# Nanobody design against ribosomal protein bS20

A binder for this site has to cover exposed hydrophobic side chains while accommodating the many lysines and arginines around them, whose charges are costly to bury without a partner. The target is the largely helical small ribosomal subunit protein bS20 of Legionella pneumophila subsp. pneumophila, and the binder is a nanobody (VHH). All structures and binding effects here are computed, not measured, and may be mistaken.

Target sequence: MANIKSAIKRARQNVKLRQHNASARSMYRTYIKNVLKAVESGDQEAARAAYTKAQPVIDKAANKGLIHKNKAARIKGRLVARLKAMAA

Starting nanobody: DVQLVESGGGLVQAGGSLGLSCAASGTIYSIGLMGWYRQAPGKQREMVATSNRDGKTFYADSAKGRFTISRDNAKNTVYLQMNSLKPEDTAVYYCNYFFLDSDGDVEDYWGQGTQVTVSS

Numbering is sequential along each chain, without an antibody scheme. All mutations are in the binder, and each variant is compared with the parent sequence, the best design up to that point.

## 1. p.Leu33Tyr/p.Val106Ile

Predicted binding is reduced with p.Leu33Tyr/p.Val106Ile. In the parent, Leu33 in CDR1 rests against target Glu40. Val106 in CDR3 sits on target Ile75 and Leu79, and its backbone hydrogen-bonds to target Arg78. The variant has no reliable pose. Both replacements are larger, so crowding is plausible at either site.

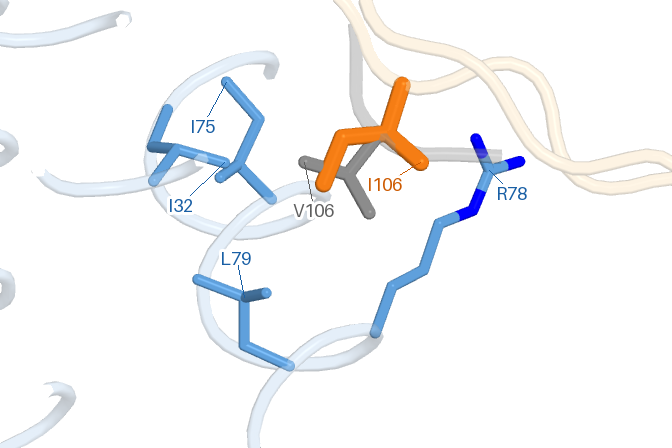
p.Val106Ile near target Ile32, Ile75, Arg78 and Leu79, with the old side chain gray, the new one orange and target residues blue. Dashes in these pictures mark polar contacts in a single prediction; some don't hold up in repeat predictions, and the text doesn't count them.

## 2. p.Phe98Val

p.Phe98Val is predicted to diminish binding greatly. The CDR3 phenylalanine lies against target Leu36 and Arg82, where a ring suits both an aliphatic neighbour and a flat guanidinium group. Valine is probably too short to span them, and the complex cannot be placed with confidence.

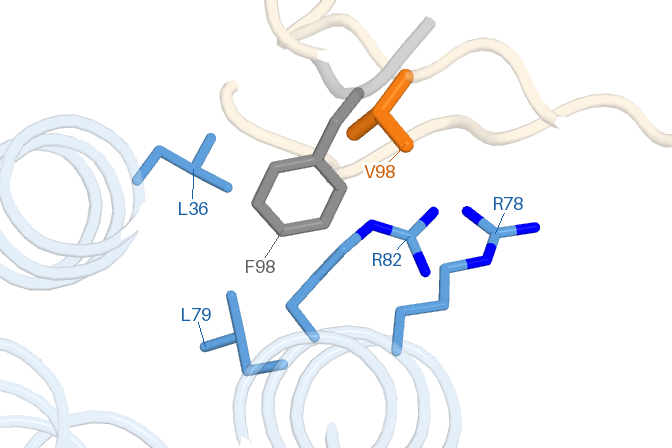
p.Phe98Val beside target Leu36, Arg78, Leu79 and Arg82.

## 3. p.Asp103Leu/p.Asp105Leu

With p.Asp103Leu/p.Asp105Leu, the modelled interface deteriorates sharply. In the parent's CDR3, the Asp103 backbone hydrogen-bonds to target Lys71, while Asp105 leans on that lysine and forms a salt bridge with target Arg74. No dependable pose remains. Removing negative charge from this basic patch is a likely cause, though the two mutations cannot be separated.

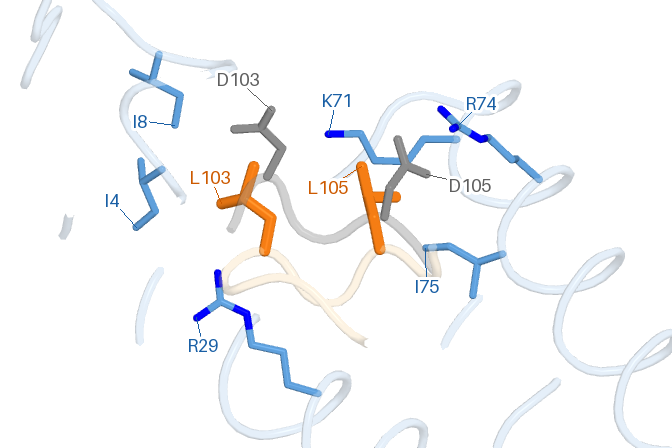
p.Asp103Leu/p.Asp105Leu with target Ile4, Ile8, Arg29, Lys71, Arg74 and Ile75.

## 4. p.Phe98Glu

Predicted affinity decreases steeply for p.Phe98Glu, and the binding mode becomes uncertain. Glutamate could in principle pair with target Arg82, but it replaces the ring covering target Leu36 with a charge. Complementary charge appears to be no substitute for that packing.

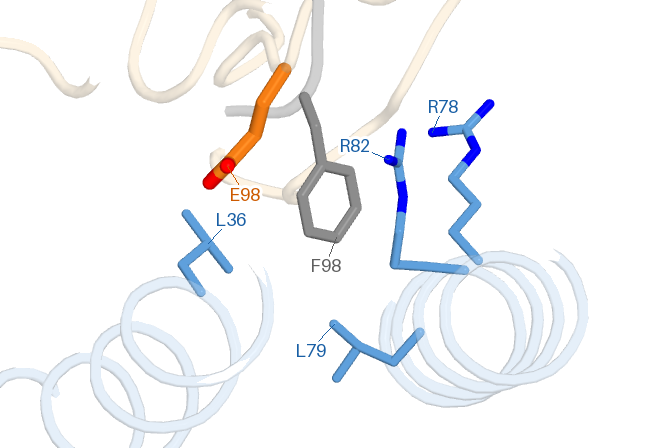
p.Phe98Glu laid onto the parent's pose, near target Leu36, Arg78, Leu79 and Arg82.

## 5. p.Phe99Val

p.Phe99Val leaves predicted binding essentially unchanged. Either side chain at this CDR3 position only grazes target Leu36, which may explain why the ring is dispensable. In CDR1, Ile31 gains contact with target Leu36 and the Gly32 backbone hydrogen-bonds to target Glu40, without net benefit. The parent sequence is kept.

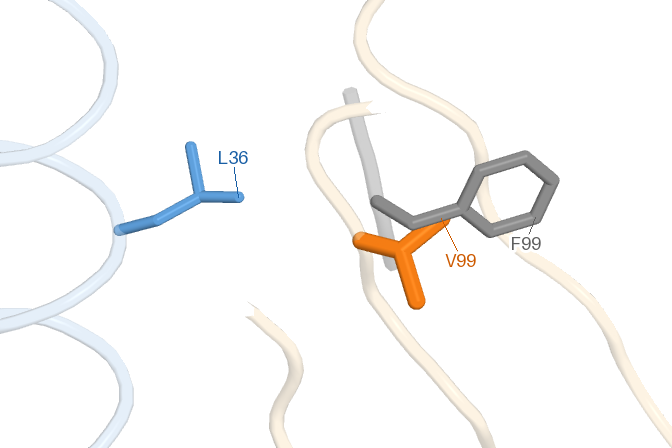
p.Phe99Val next to target Leu36.

## 6. p.Asn52Lys

The p.Asn52Lys variant is predicted to bind more weakly. Asn52 in CDR2 sits against target Glu40, so a positive charge might seem suitable, yet no convincing pose emerges. Lysine may be too long for the space that asparagine occupies.

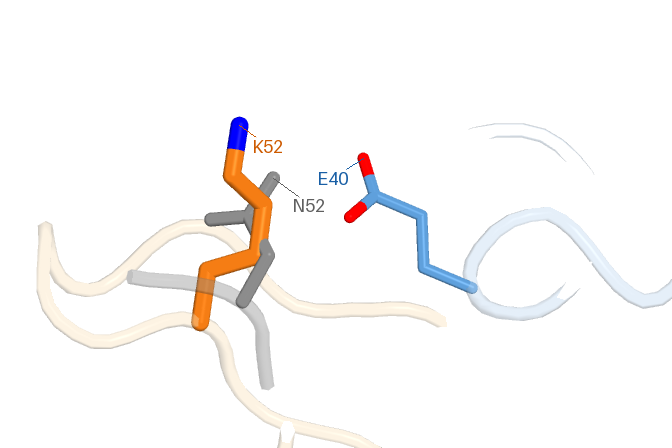
p.Asn52Lys overlaid on the parent's pose, beside target Glu40.

## 7. p.Phe98His

Predicted binding is greatly reduced by p.Phe98His. Histidine keeps a flat ring at the position facing target Leu36 and Arg82, but the pose is unresolved. Its ring is smaller and more polar, suggesting that size and hydrophobicity matter as well as shape.

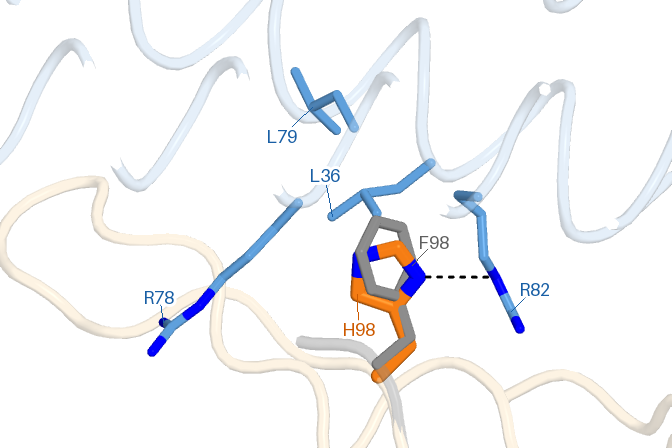
p.Phe98His among target Leu36, Arg78, Leu79 and Arg82.

## 8. p.Phe98Leu/p.Leu100Lys

The pair p.Phe98Leu/p.Leu100Lys is predicted to bind far more weakly, with no trustworthy pose. It removes the ring from target Leu36 and Arg82 and puts a positive charge where CDR3 Leu100 meets target Ile32 and Lys33. Lost packing, charge repulsion or both could be responsible.

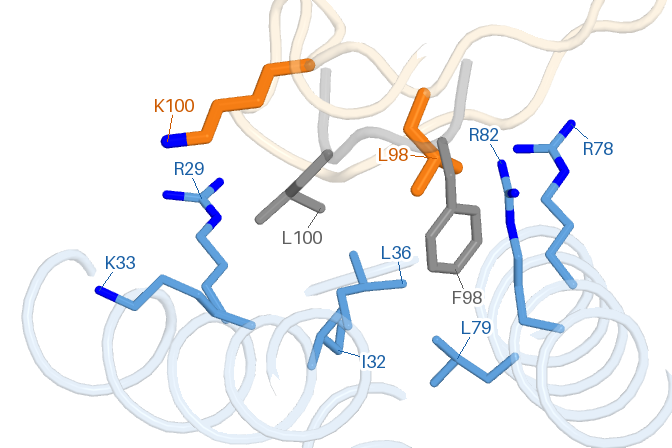
p.Phe98Leu/p.Leu100Lys with target Arg29, Ile32, Lys33, Leu36, Arg78, Leu79 and Arg82.

## 9. p.Gly104Arg/p.Asp108Asn

For p.Gly104Arg/p.Asp108Asn, predicted affinity decreases markedly. In the parent's CDR3, Gly104 skims target Tyr28, Arg29, Lys71 and Ile75, and Asp108 forms a salt bridge with target Arg82. The variant finds no settled position. Both mutations make the loop less negative against a basic surface, and arginine may also crowd it.

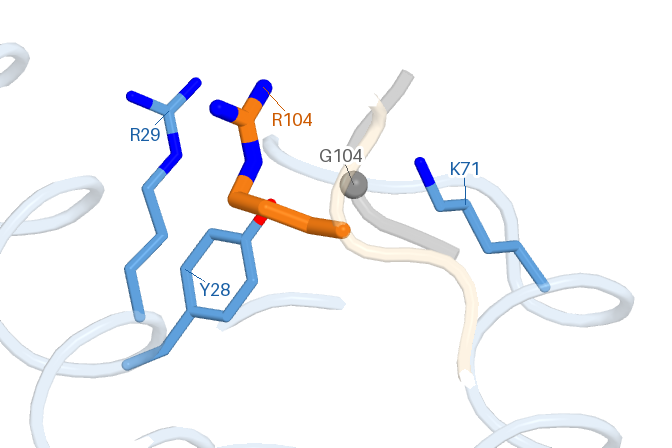
p.Gly104Arg near target Tyr28, Arg29 and Lys71.

## 10. p.Phe58Gln

p.Phe58Gln is predicted to boost binding. Phe58 in CDR2 lies against target Glu40 and Ser41, whereas glutamine keeps only the packing with Ser41. This polar helix end plausibly suits an amide better than a hydrophobic ring, although the contacts alone do not show why. The variant becomes the parent sequence.

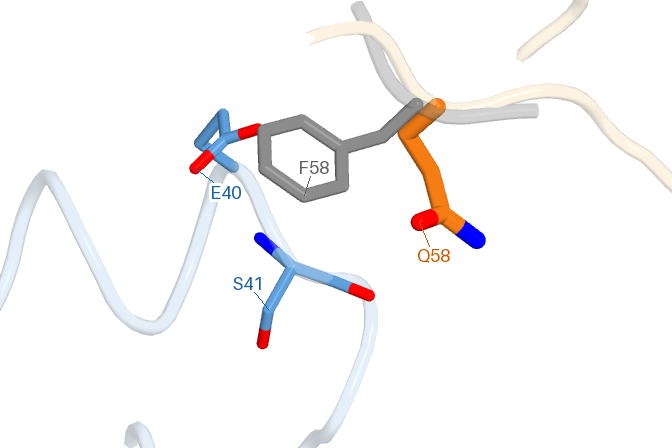
p.Phe58Gln beside target Glu40 and Ser41.

## 11. p.Glu107Asp

Predicted binding is reduced by p.Glu107Asp. The CDR3 glutamate forms a salt bridge with target Arg78, which aspartate scarcely reaches. The charge is the same, so the likely cause is the loss of one methylene of length.

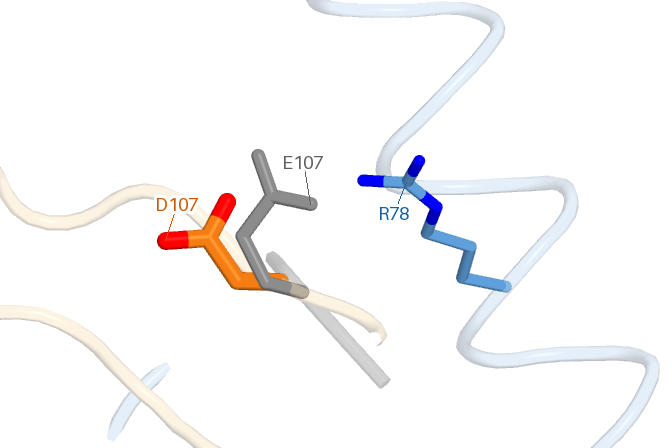
p.Glu107Asp facing target Arg78.

## 12. p.Gly32Ser/p.Phe98Leu

The modelled interface deteriorates severely with p.Gly32Ser/p.Phe98Leu. In CDR1, Gly32 has no consistent target contact in this parent, and serine only brushes target Glu40. Leu98 still meets target Arg82 but gives up target Leu36. Binder Val106 also leaves target Leu79, while binder Asp108 gains packing against target Arg78. The weakened hydrophobic contact fits the other Phe98 variants, though serine may contribute.

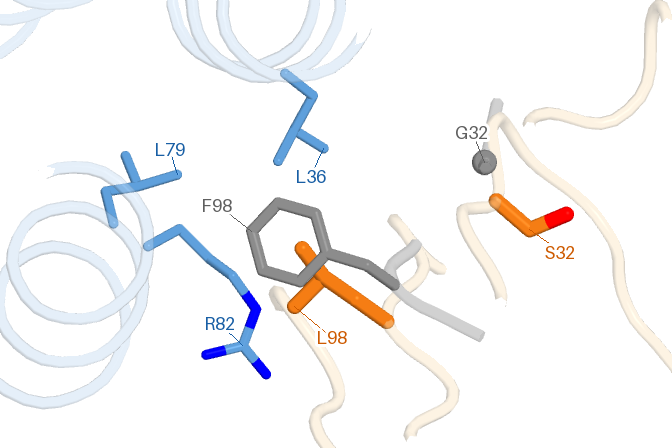
p.Gly32Ser/p.Phe98Leu with target Leu36, Leu79 and Arg82.

## 13. p.Ser102Asp

Predicted affinity increases with p.Ser102Asp. Both the parent's serine and the new aspartate in CDR3 make only glancing contact with target Arg29, so no new bond explains the gain. Longer-range attraction to the basic surface is a reasonable guess. The mutation joins p.Phe58Gln in the parent sequence.

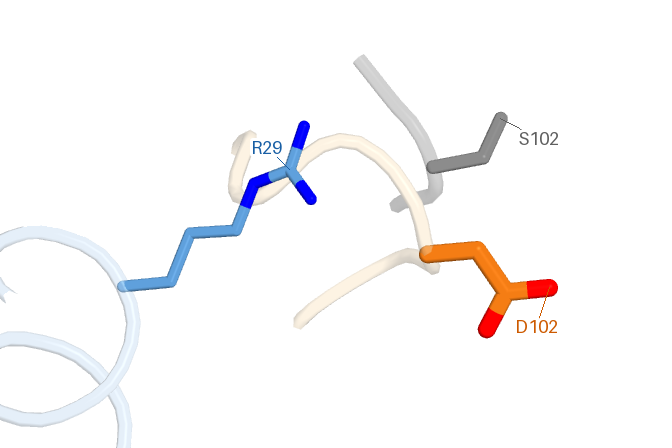
p.Ser102Asp near target Arg29.

## 14. p.Asn52His

p.Asn52His is predicted to diminish binding substantially. Histidine lies against target Glu40 as asparagine does, but binder Leu33 loses its contact with target Val39. As with lysine, a larger side chain seems poorly accommodated, here perhaps disturbing the neighbouring loop.

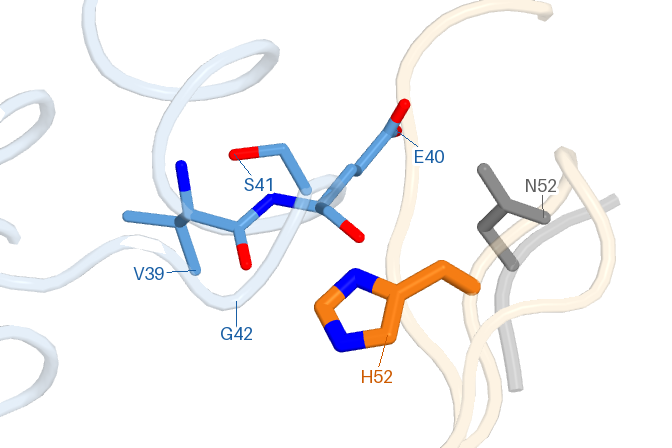
p.Asn52His with target Val39, Glu40, Ser41 and Gly42.

## 15. p.Asn52Tyr/p.Gly104Ile

The p.Asn52Tyr/p.Gly104Ile variant is predicted to bind much more weakly, and its placement is unclear. Tyrosine adds bulk beside target Glu40. Isoleucine adds a branched side chain where glycine passes lightly over target Tyr28, Arg29, Ile32, Lys71 and Ile75. Crowding would fit earlier results at both positions, but neither mutation is isolated.

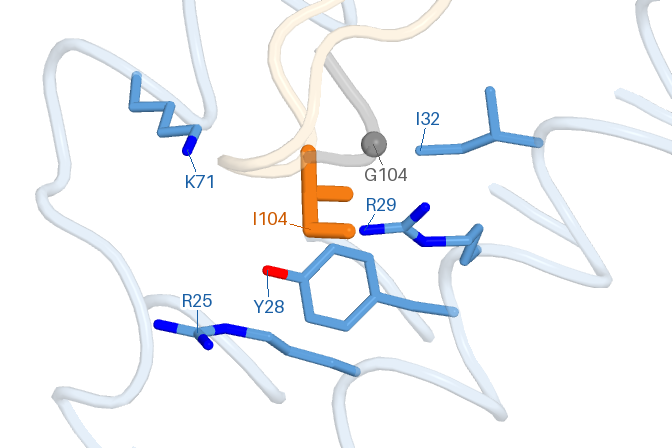
p.Gly104Ile among target Arg25, Tyr28, Arg29, Ile32 and Lys71.

## 16. p.Ser30Pro/p.Leu100Thr

Predicted binding is improved by p.Ser30Pro/p.Leu100Thr. Position 30 in CDR1 remains at the fringe of target Glu40, while position 100 shifts from target Ile32 and Lys33 to Lys33 and Leu36. Binder Ile31 gains contact with target Lys37, binder Phe98 reaches target Val39, and the binder Asp102 backbone hydrogen-bonds to target Arg29. Proline may stiffen CDR1, or the smaller threonine may let CDR3 settle closer. Both enter the parent sequence, and neither can be credited alone.

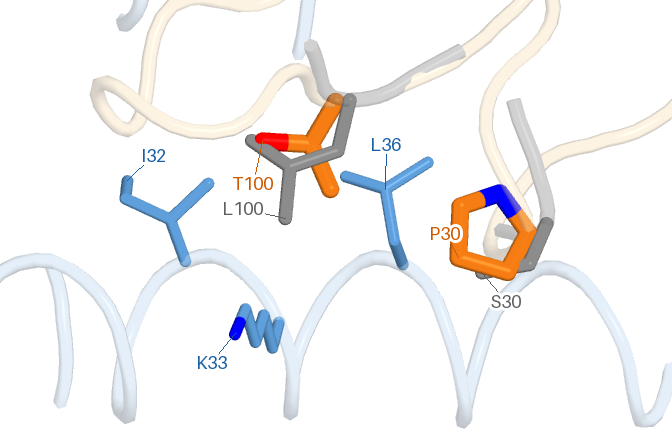
p.Ser30Pro/p.Leu100Thr with target Ile32, Lys33 and Leu36.

## 17. p.Asp105Glu

With p.Asp105Glu, predicted affinity stays about level. Glutamate keeps the packing against target Lys71 and the salt bridge to target Arg74, and also pairs with target Arg78. A backbone hydrogen bond to target Tyr28 passes from binder Gly104 to Asp103. The added pairing may be worth little because binder Glu107 already serves that arginine. The parent keeps aspartate.

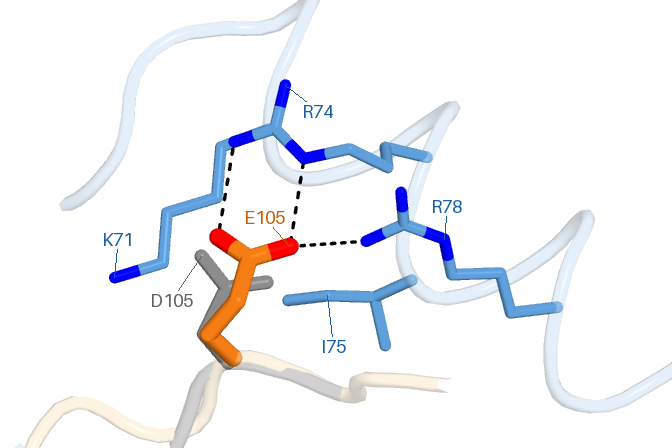
p.Asp105Glu beside target Lys71, Arg74, Ile75 and Arg78.

## 18. p.Leu33Met/p.Asn96Arg

Predicted binding is heavily reduced for p.Leu33Met/p.Asn96Arg, with no credible pose. In the parent, Leu33 covers target Val39 and Glu40, and Asn96 in CDR3 hydrogen-bonds to target Arg82. An arginine facing another arginine probably causes repulsion, though methionine may also fit less well.

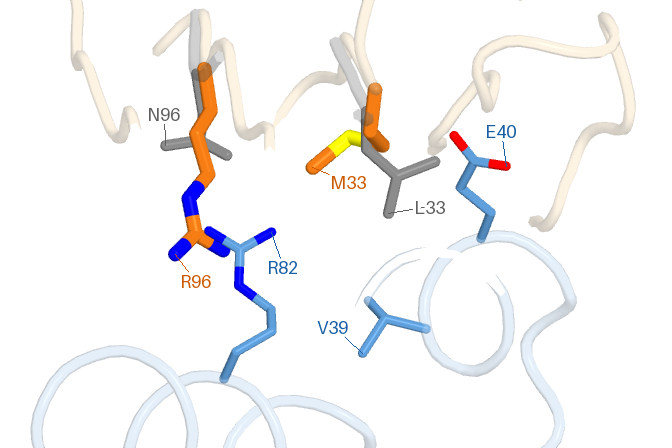
p.Leu33Met/p.Asn96Arg superimposed on the parent's pose, near target Val39, Glu40 and Arg82.

## 19. p.Asp108Pro

p.Asp108Pro makes the modelled interface deteriorate drastically, leaving the pose undetermined. Proline cannot form aspartate's salt bridge with target Arg82, and it also restricts the CDR3 backbone. Either effect could account for the loss.

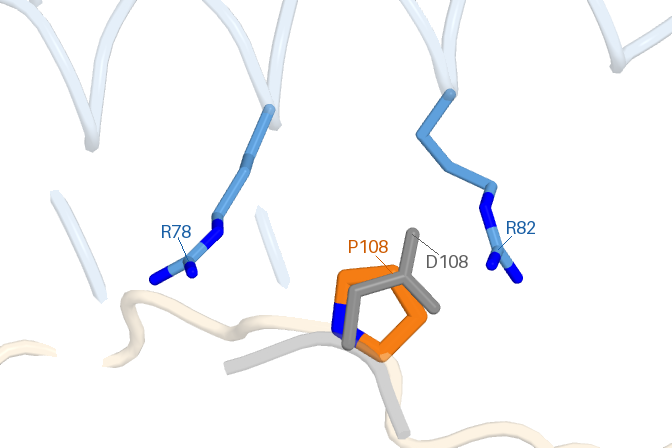
p.Asp108Pro placed on the parent's pose, near target Arg78 and Arg82.

## The resulting design

The best design is variant 16, carrying p.Ser30Pro/p.Phe58Gln/p.Leu100Thr/p.Ser102Asp. It is predicted to bind much more tightly than the starting nanobody, with a confidently modelled interface.

Final nanobody: DVQLVESGGGLVQAGGSLGLSCAASGTIYPIGLMGWYRQAPGKQREMVATSNRDGKTQYADSAKGRFTISRDNAKNTVYLQMNSLKPEDTAVYYCNYFFTDDDGDVEDYWGQGTQVTVSS

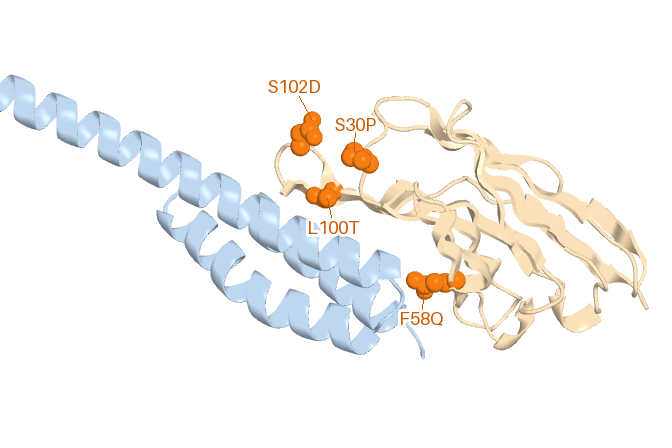
The whole final complex, with the target pale blue, the binder pale orange and side chains that differ from the start as orange spheres.

## What this target wants

The predictions favor a large, nonpolar aromatic ring at binder position 98, where phenylalanine covers target Leu36, Val39 and Arg82. Binder Leu33, on target Val39 and Glu40, and binder Val106, on target Ile75 and Leu79, extend the hydrophobic contact.

Around this core they favor acids in CDR3: aspartate or glutamate at 105 for target Arg74, glutamate's full reach at 107 for target Arg78, and aspartate at 108 for target Arg82. That arginine also hydrogen-bonds to binder Asn96 and framework Tyr37. Aspartate is preferred to serine at binder position 102.

At the polar helix end they favor amides. In the final model, binder Asn52 hydrogen-bonds to target Glu40, and binder Gln58 to the backbone of target Val39 and Glu40. Binder Pro30 and Thr100 are supported as a pair.

The predictions argue against smaller or polar residues at binder position 98, larger ones at 52, a shorter acid at 107 and proline at 108. Paired mutations also suggest avoiding bulk at binder Gly104, and any loss of acids or gain of positive charge on the target-facing side of CDR3.